How does a small protein grip a helical surface made mostly of leucine, valine and aromatic rings, with a few arginines and polar groups among them? Nonpolar side chains offer little directional guidance, so a partner has to match their shape while accommodating the charges nearby. That is the problem posed by our target, a 4-vinyl reductase 4VR domain-containing protein from Chloroflexota.

Here is the target: MSGQLTNRYARQILDAARSLIGPEAYRDALRQAGLTRYEEALPPLSPEPGITFEEISAFCQAIRERFGPDGRWMLRRIGHEVLQRDLQAYGWVANLVRLVSGILQAPRERVYNAWQRAAAVVRTETGSSPQVWREGDWVYWENPSCPYCVGVSCAEPCCDLPAGVLEALTAWVLERPVGAIRVIEESCRGRGEPACRYRVEW

And here is our starting design, a minibinder of 75 residues: SEAEEAAEEDAENEKRHTRQVLALYANGGSADDIIQVLADGIKAYQAVHGTDIDFSFVLSDLSDENADKVNKALQ

Structure prediction before any mutation:
């Protein structure tokens, strides 16, 4: 299924990528993805459709290829930056919410709640419908319409950008460094499987 | 500058509301009282930065019940 990201969601991803990989790598990735229209300006801050799943997938693939063995890690870093930028919009209120939730609620419920709300954001910004559930000590996320590997063939699960977003969200909720959180993609559409599925180890 | 004044007020507001939450927690204050301090903090942030910020994403760290209580307190 082909869909689109809103302009504002695409802007967040492209801006984060630009800041991390530098202008030359960013421009090359845009060109490889057919996104040359954004070489001089980011997508606008609007809820209107902006770029296709094929385009964002090709953008991620360009980065994965350019950085060789570091490419998958670079995509996770971009995901971390996207989440950090999202949280900055709330200023110090984000810290106060986290303090209050740490006092009032168990850690496993906080991760589950945060992932459910992130799924709602993804539904609004991409039209895809990730499902979030708990099973034992694990929180799972599954998206049969994940944008980030459309048209890509991967030997191993390769949707590292959204995995990075979930890592940073989980780290923020649990007040731990991002490096202490690992989100595992155990199923991937780029590998021919029916959905992209993640779980968190923490 | 305007930006510097906002940053200074933000730092003072964060410190004050954080201290209030910790004091309530340390003294056996109710969950509802702690939630009210959070709502007061959001109002203080809005006083500096405007009311067009949608906090529903960060409130998602709370349970649905507690997030509802915060939203009711903001009305």
């Amino acid at each position: 299924m082909s869909g689109q990201l809103t302009n504002r969601y695409a802007r967040q991803i492209l801006d984060a990528a630009r800041s991390l990989i530098g202008p030359e790598a960013y421009r090359d990735a845009l060109r490889q993805a057919g996104l040359t229209r954004y070489e001089e300006a980011l997508p606008p801050l609007s809820p209107e459709p902006g770029i296709t799943f094929e385009e964002i997938s090709a953008f991620c693939q360009a980065i994965r290829e350019r950085f060789g063995p570091d490419g998958r890690w670079m995509l996770r870093r971009i995901g971390h930056e996207v989440l950090q930028r999202d949280l900055q919009a709330y200023g110090w209120v984000a810290n106060l919410v986290r303090l209050v939730s740490g006092i009032l609620q168990a850690p496993r419920e906080r991760v589950y709640n945060a992932w459910q709300r992130a799924a709602a954001v993804v539904r609004t910004e991409t039209g895809s419908s990730p499902q979030v559930w708990r099973e034992g000590d694990w929180v799972y996320w599954e998206n049969p319409s994940c944008p980030y590997c459309v048209g890509v063939s991967c030997a191993e699960p390769c949707c590292d950008l959204p995995a990075g977003v979930l890592e940073a969200l989980t780290a923020w909720v649990l007040e731990r460094p991002v490096g202490a959180i690992r989100v595992i993609e155990e199923s991937c559409r780029g590998r021919g499987e029916p959905a992209c599925r993640y779980r968190v180890e923490w | 500058s305007e930006a510097e004044e906002a940053a200074e007020e933000d730092a003072e507001n964060e410190k004050r509301h954080t201290r209030q939450v910790l004091a309530l927690y340390a003294n056996g204050g109710s969950a509802d009282d702690i939630i009210q301090v959070l709502a007061d903090g959001i109002k203080a942030y809005q006083a500096v930065h405007g009311t067009d910020i949608d906090f529903s994403f960060v409130l998602s760290d709370l349970s649905d019940e507690n997030a509802d209580k915060v939203n009711k307190a903001l009305q």

Every structure and outcome we discuss comes from computation, and none has been measured.

At the start, the binder's first two helices lie along the target from Tyr90 to Leu104, while its third reaches toward target Arg117, Val121 and Trp172. Each variant is made from the best design so far and compared with it.

## Variant 1: Ile42Arg

With Ile42Arg, in the second helix, the modelled interaction gets much weaker. The isoleucine rests against target Val93, and with arginine there the binder cannot be placed reliably. The likely reason is that a long, charged side chain suits this nonpolar contact poorly. We keep the starting design.

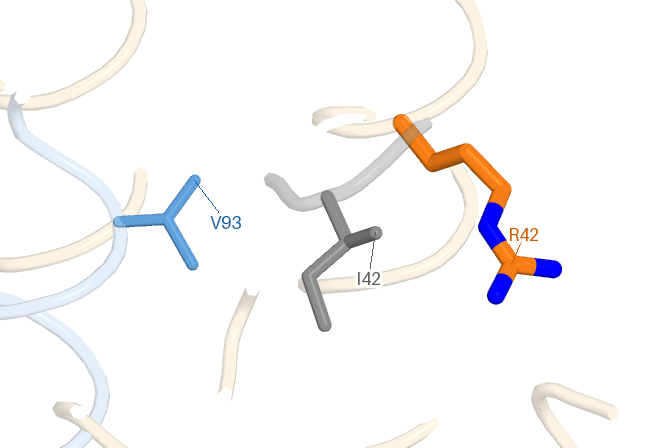
Ile42Arg beside target Val93, with the variant laid onto the earlier pose, the old side chain gray, the new one orange and the target blue. Only one of the repeated predictions is pictured each time, with dashes for its possible hydrogen bonds; the description keeps to bonds found in a majority of the models.

## Variant 2: Leu38Tyr

Leu38Tyr, also in the second helix, increases predicted affinity. The leucine touches target Leu96, Val97 and Val100. Tyrosine keeps those partners and reaches Val93 too, although binder Ile42 loses its contact there. The larger ring may cover this nonpolar face more fully, but contacts also shift around the binder's third helix. We carry Tyr38 forward.

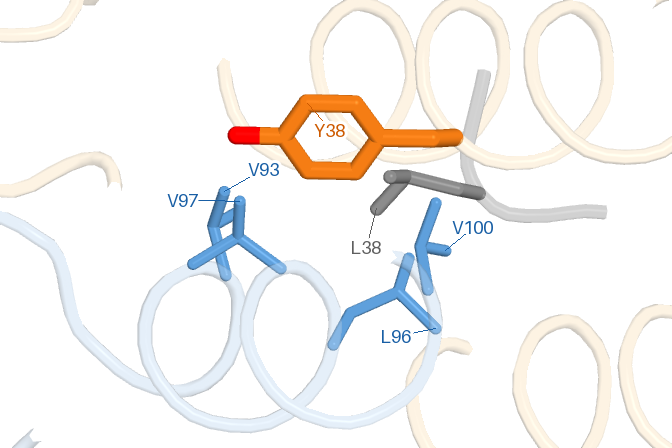
Leu38Tyr with target Val93, Leu96, Val97 and Val100.

## Variant 3: Thr18Ile and Gly41Asn

Thr18Ile with Gly41Asn is far inferior by the score. In the first helix, binder Thr18 meets target Leu99; in the second, Gly41 only grazes target Trp92, Val93 and Leu96. The variant has no dependable pose, so we cannot read its contacts. Asparagine may crowd a close approach between helices, but either edit could be responsible, and neither is kept.

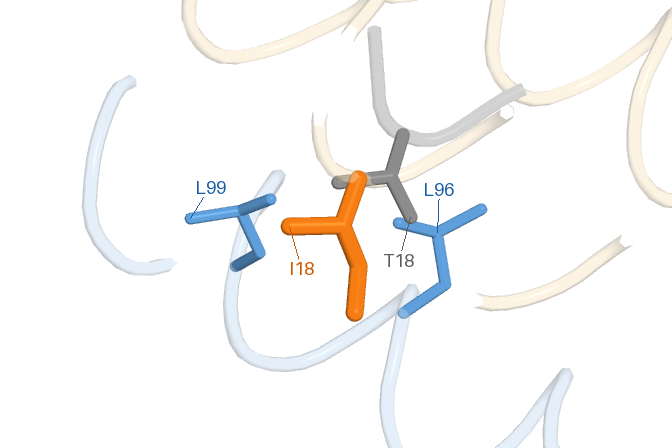
Thr18Ile with target Leu96 and Leu99.

## Variant 4: Glu14Arg and Asp61Leu

When Glu14Arg is paired with Asp61Leu, predicted affinity decreases. In the first helix, Arg14 stays against target Trp92 but lacks the glutamate's hydrogen bond to Asn95. In the third, Asp61 has a salt bridge to target Arg110, a hydrogen bond to Ser101 and backbone hydrogen bonds with Gln105 and Asn113. Leucine trades these for nonpolar contact with target Val97, Ala114 and Trp172. The polar losses at the two positions may outweigh that gain, and both edits are dropped.

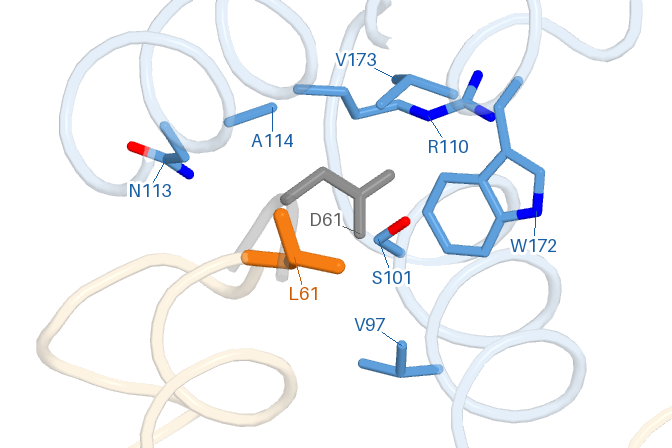
Asp61Leu among target Val97, Ser101, Arg110, Ala114 and Trp172.

## Variant 5: Ser60Gly and Asp61Ala

Ser60Gly and Asp61Ala, neighbours in the third helix, make the modelled interaction stronger. Ser60 hardly reaches the target, whereas glycine forms a backbone-to-backbone hydrogen bond with target Ala114. Ala61 gives up the salt bridge to target Arg110, but touches Val97 and Trp172 and has backbone hydrogen bonds with Ser101 and Gln105.

Leucine also reaches those nonpolar partners, so why the difference? Perhaps small side chains let the main chain settle closer, though neither comparison isolates position 61. Both edits join Tyr38 in the best design so far.

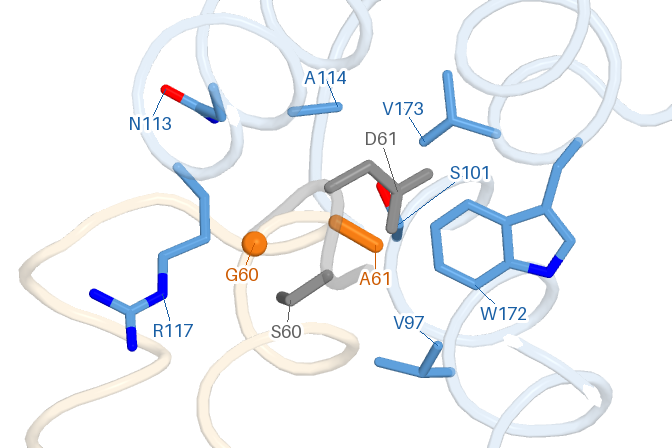
Ser60Gly and Asp61Ala with target Val97, Ser101, Ala114 and Trp172.

## Variant 6: Leu62Arg and Asn66Arg

The variant carrying Leu62Arg and Asn66Arg is inferior by the score. Leu62, in the loop after the third helix, lies against target Val97 and Ser101, and arginine finds no lasting partner there. In the fourth helix, Arg66 exchanges a hydrogen bond to target Gln105 for a salt bridge with Glu109, and both touches Leu104 and hydrogen-bonds to its backbone. These additions may not repay the loss of the leucine's fit. We keep neither edit.

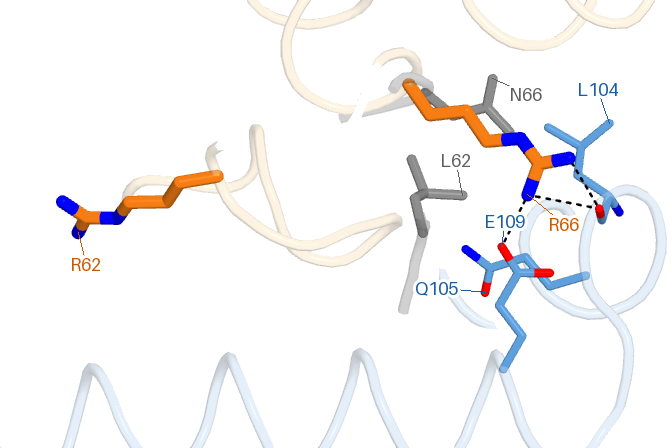
Leu62Arg and Asn66Arg with target Leu104, Gln105 and Glu109, the old binder laid onto the new pose.

## Variant 7: Val21Tyr and Val58Ile

With Val21Tyr and Val58Ile, predicted affinity decreases sharply. Tyr21, in the first helix, retains target Leu99 and Val100, adding Ile103 and a hydrogen bond to the Leu99 backbone. Ile58, in the third, retains target Tyr90 and Trp172 and adds Val93 and Val97. These local gains do not explain the result. Crowding is possible, since binder Leu22 loses target Leu99 and binder Phe57 loses target Leu87. Both valines stay.

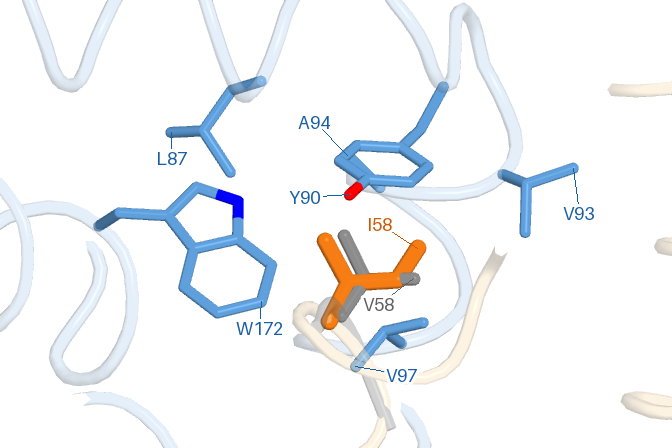
Val58Ile with target Tyr90, Val93, Val97 and Trp172.

## Variant 8: Val58Phe

Val58Phe, on its own, weakens the modelled interaction. Valine contacts both Tyr90 and Trp172 of the target, while phenylalanine keeps only Tyr90. Binder Tyr38 and Tyr45 also lose their hydrogen bonds to the target backbone. Here we can assign the effect to one position, and a reasonable inference is that the ring is too bulky for the space. The edit is set aside.

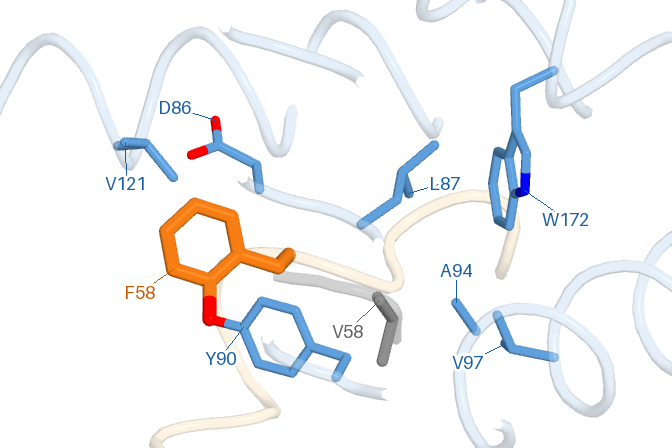
Val58Phe with target Leu87, Tyr90, Ala94 and Trp172.

## Variant 9: Glu14Leu and Val58Met

Combining Glu14Leu with Val58Met lowers predicted affinity. Leu14 still touches target Trp92, but its side chain cannot hydrogen-bond to Asn95. Met58 keeps target Tyr90 and Trp172 and adds Ala94, yet the same bonds from binder Tyr38 and Tyr45 disappear. Even flexible bulk at position 58 may disturb the fit, although the lost glutamate could matter too. Neither edit goes forward.

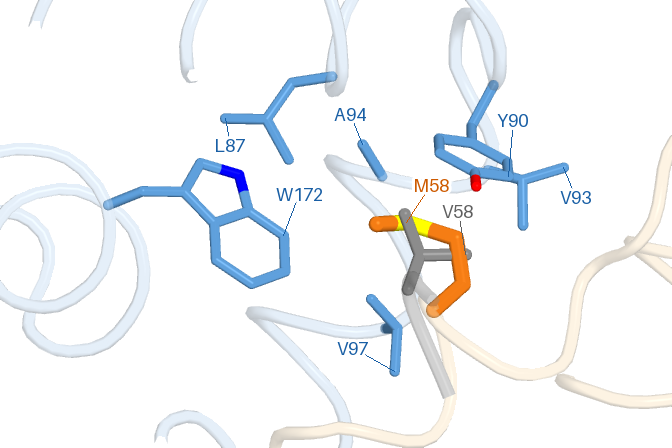
Val58Met with target Tyr90, Ala94 and Trp172.

## Variant 10: Ser56Asn and Leu62Phe

Next come Ser56Asn and Leu62Phe, and the modelled interaction gets weaker. Asn56, in the third helix, preserves the backbone hydrogen bond with target Arg117. Phe62 keeps target Val97 and Ser101 and gains Val100, just as binder Tyr38 loses it. The two rings may compete for that surface, though the pairing leaves the cause open. The best design so far is unchanged.

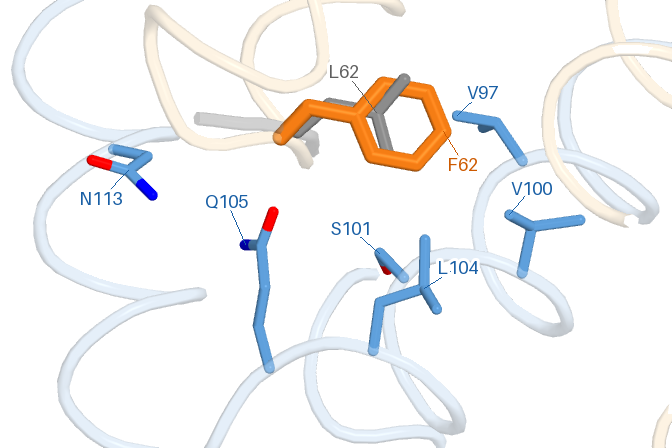
Leu62Phe with target Val97, Val100 and Ser101.

## Variant 11: Tyr45Ile and Ser56Tyr

Tyr45Ile and Ser56Tyr together bring a large decrease in predicted affinity. From the second helix, Tyr45 spans target Tyr90 through Val93 and hydrogen-bonds to the Gly91 backbone; isoleucine reaches only Trp92 and Val93. Tyr56 leans on target Arg117 without the earlier backbone hydrogen bond. Binder Ile53 and Phe55 also lose target Tyr90, which suggests a wider loosening around that ring. We discard both edits.

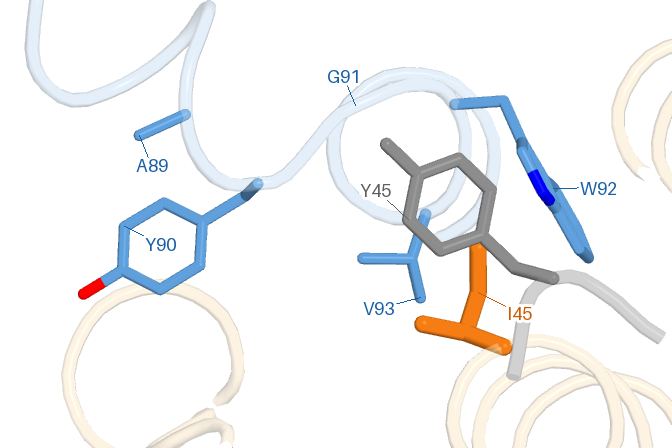
Tyr45Ile with target Tyr90, Gly91, Trp92 and Val93.

## Variant 12: Tyr25Phe and Phe57Arg

Tyr25Phe with Phe57Arg leaves predicted affinity about the same. In the first helix, either ring at position 25 touches target Ile103. In the third, Phe57 sits among target Leu83, Leu87, Tyr90, Ala118, Val121 and Leu169. Arginine retains Tyr90 and Val121 and forms salt bridges with target Asp86 and Glu125, while approaching the like charge of target Arg8. The new charge pairs plausibly offset the lost nonpolar contact. We stay with Tyr25 and Phe57.

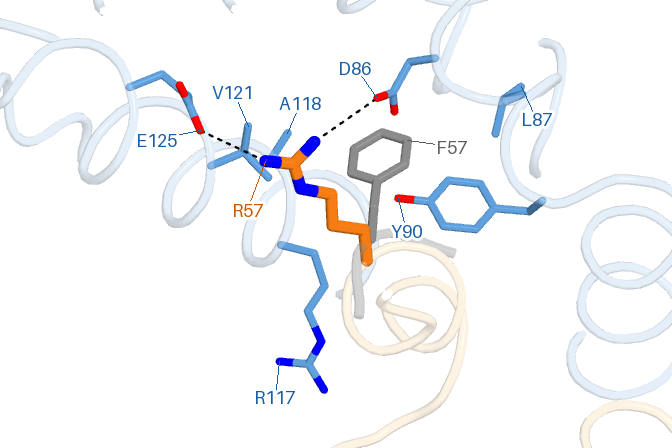
Phe57Arg with target Asp86, Tyr90, Val121 and Glu125.

## Variant 13: Gly41Leu and Val58Tyr

Gly41Leu plus Val58Tyr is inferior by the score. Leucine reaches target Leu96 and Val97, where glycine makes little contact of any kind. Tyr58 keeps target Tyr90 and gains Val93 but, like phenylalanine, loses Trp172. Farther away, binder Glu14 loses its bond to target Asn95, and binder Ile34 parts from target Val100. Added bulk may be shifting the helices, and neither edit is retained.

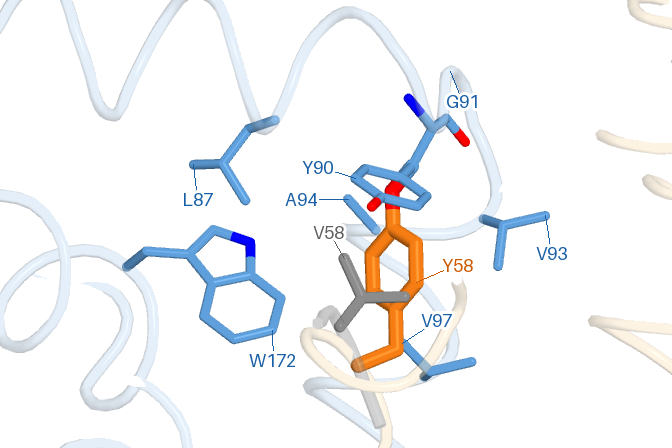
Val58Tyr with target Tyr90, Val93 and Trp172.

## Variant 14: Tyr38Leu and Asp64Pro

With Tyr38Leu and Asp64Pro, the modelled interaction gets stronger. Leucine keeps target Leu96, Val97 and Val100, giving up the tyrosine's contact and hydrogen bond with Val93. In the fourth helix, Asp64 has no consistent partner by this stage, and proline only brushes target Asn113. Elsewhere, binder His17 regains target Leu96 and binder Leu62 gains target Val100.

Proline may steady the start of its helix, an appealing idea given that tyrosine is preferred to leucine in variant 2. But the surrounding design has changed, so we cannot credit either edit alone. We carry both forward.

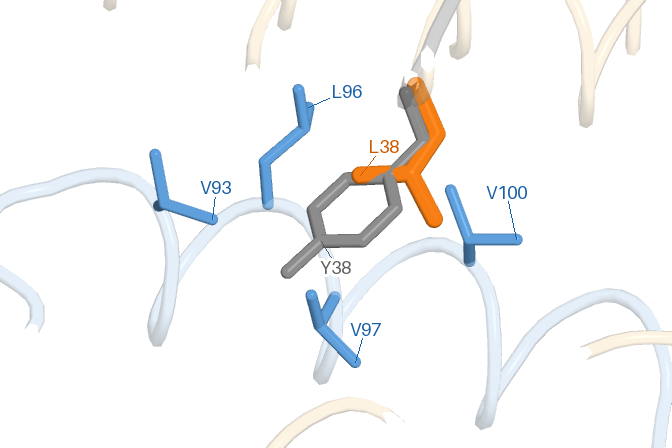
Tyr38Leu with target Val93, Leu96, Val97 and Val100.

## Variant 15: Tyr45Asn

Tyr45Asn comes out roughly level by the score. Asparagine maintains contact with target Trp92 and Val93 and lets go of Gly91. In the best design so far, the tyrosine already lacks its hydrogen bond to target Gly91 and its contact with Tyr90, which may be why the ring is dispensable here. With no clear gain, Tyr45 stays.

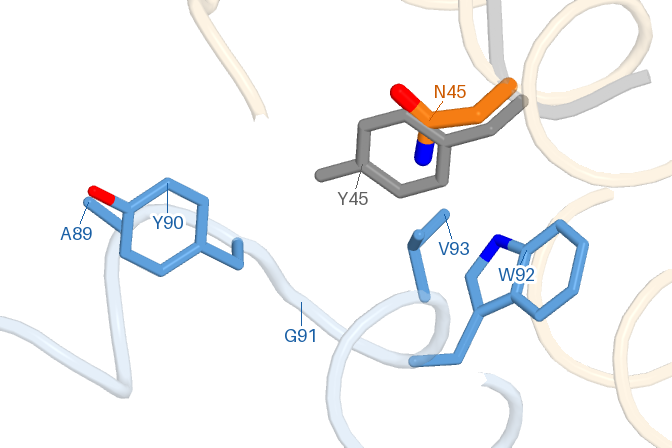
Tyr45Asn with target Gly91, Trp92 and Val93.

## Variant 16: Asp10Ala and Val58Lys

Under Asp10Ala and Val58Lys, predicted affinity decreases. Asp10, in the first helix, touches and hydrogen-bonds to target Trp92, which alanine scarcely reaches. Lys58 leaves target Tyr90 and Trp172 for Val121, and binder Phe57 loses target Leu83, Tyr90 and Ala118. A charge in this nonpolar space probably unsettles its neighbour, though the missing hydrogen bond may contribute. We take neither edit.

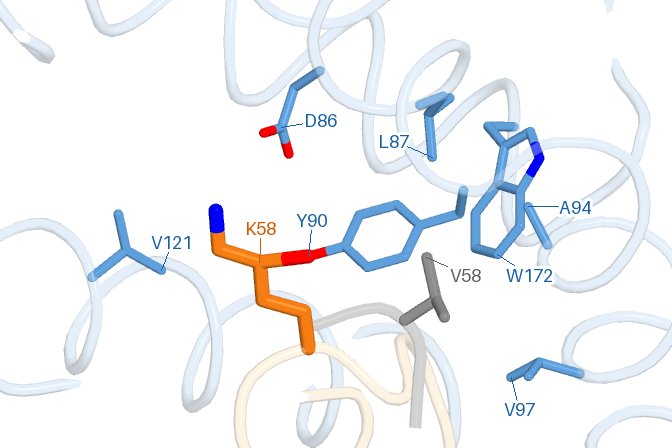
Val58Lys with target Tyr90, Val121 and Trp172.

## Variant 17: Asn13Leu and Ala31Arg

Asn13Leu and Ala31Arg leave the modelled interaction essentially unchanged. Leu13, in the first helix, meets target Trp92 as asparagine does. Arg31, in the second, makes fuller contact with target Leu104 than alanine does, apparently to little effect. The pair is not adopted.

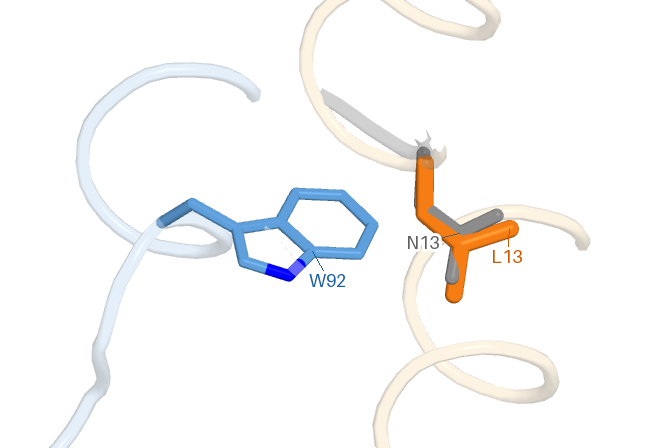
Asn13Leu beside target Trp92.

## What this target wants

The best design overall is variant 14, far superior to the start by the score and with a confidently predicted interface. It differs from the start by Ser60Gly, Asp61Ala and Asp64Pro, position 38 having returned to leucine.

Its sequence is: SEAEEAAEEDAENEKRHTRQVLALYANGGSADDIIQVLADGIKAYQAVHGTDIDFSFVLGALSPENADKVNKALQ

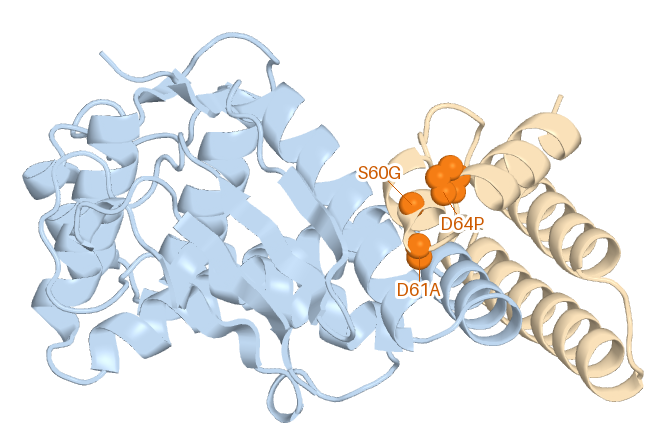
The whole final complex, with the target pale blue, the binder pale orange and the side chains that differ from the start as orange spheres.

The predictions favor a continuous nonpolar face, supplied by binder Val21, Leu22, Tyr25, Ile34, Ile35, Leu38 and Ile42, against the target helix from Val93 to Leu104. Position 38 also accommodates tyrosine. Binder Asp10, Asn13, Glu14, His17 and Tyr45 gather around target Trp92, with asparagine an acceptable substitute at 45. Binder Ile53, Phe55, Phe57 and Val58 surround target Tyr90.

Around the binder's third helix, the predictions favor modest size: valine at 58, glycine and alanine together at 60 and 61, and leucine at 62. Proline at 64 is favored in combination with Leu38.

They disfavor arginine at binder position 42 and phenylalanine at 58. With less certainty, because the edits come in pairs, they also argue against other larger residues at 58, replacing Gly41 or Leu62, and giving up the hydrogen bonds of Asp10 and Glu14. A new charge appears tolerable at 57, where the target offers acidic partners. Across the nonpolar centre, the predictions favor uncharged side chains that fit without displacing their neighbours.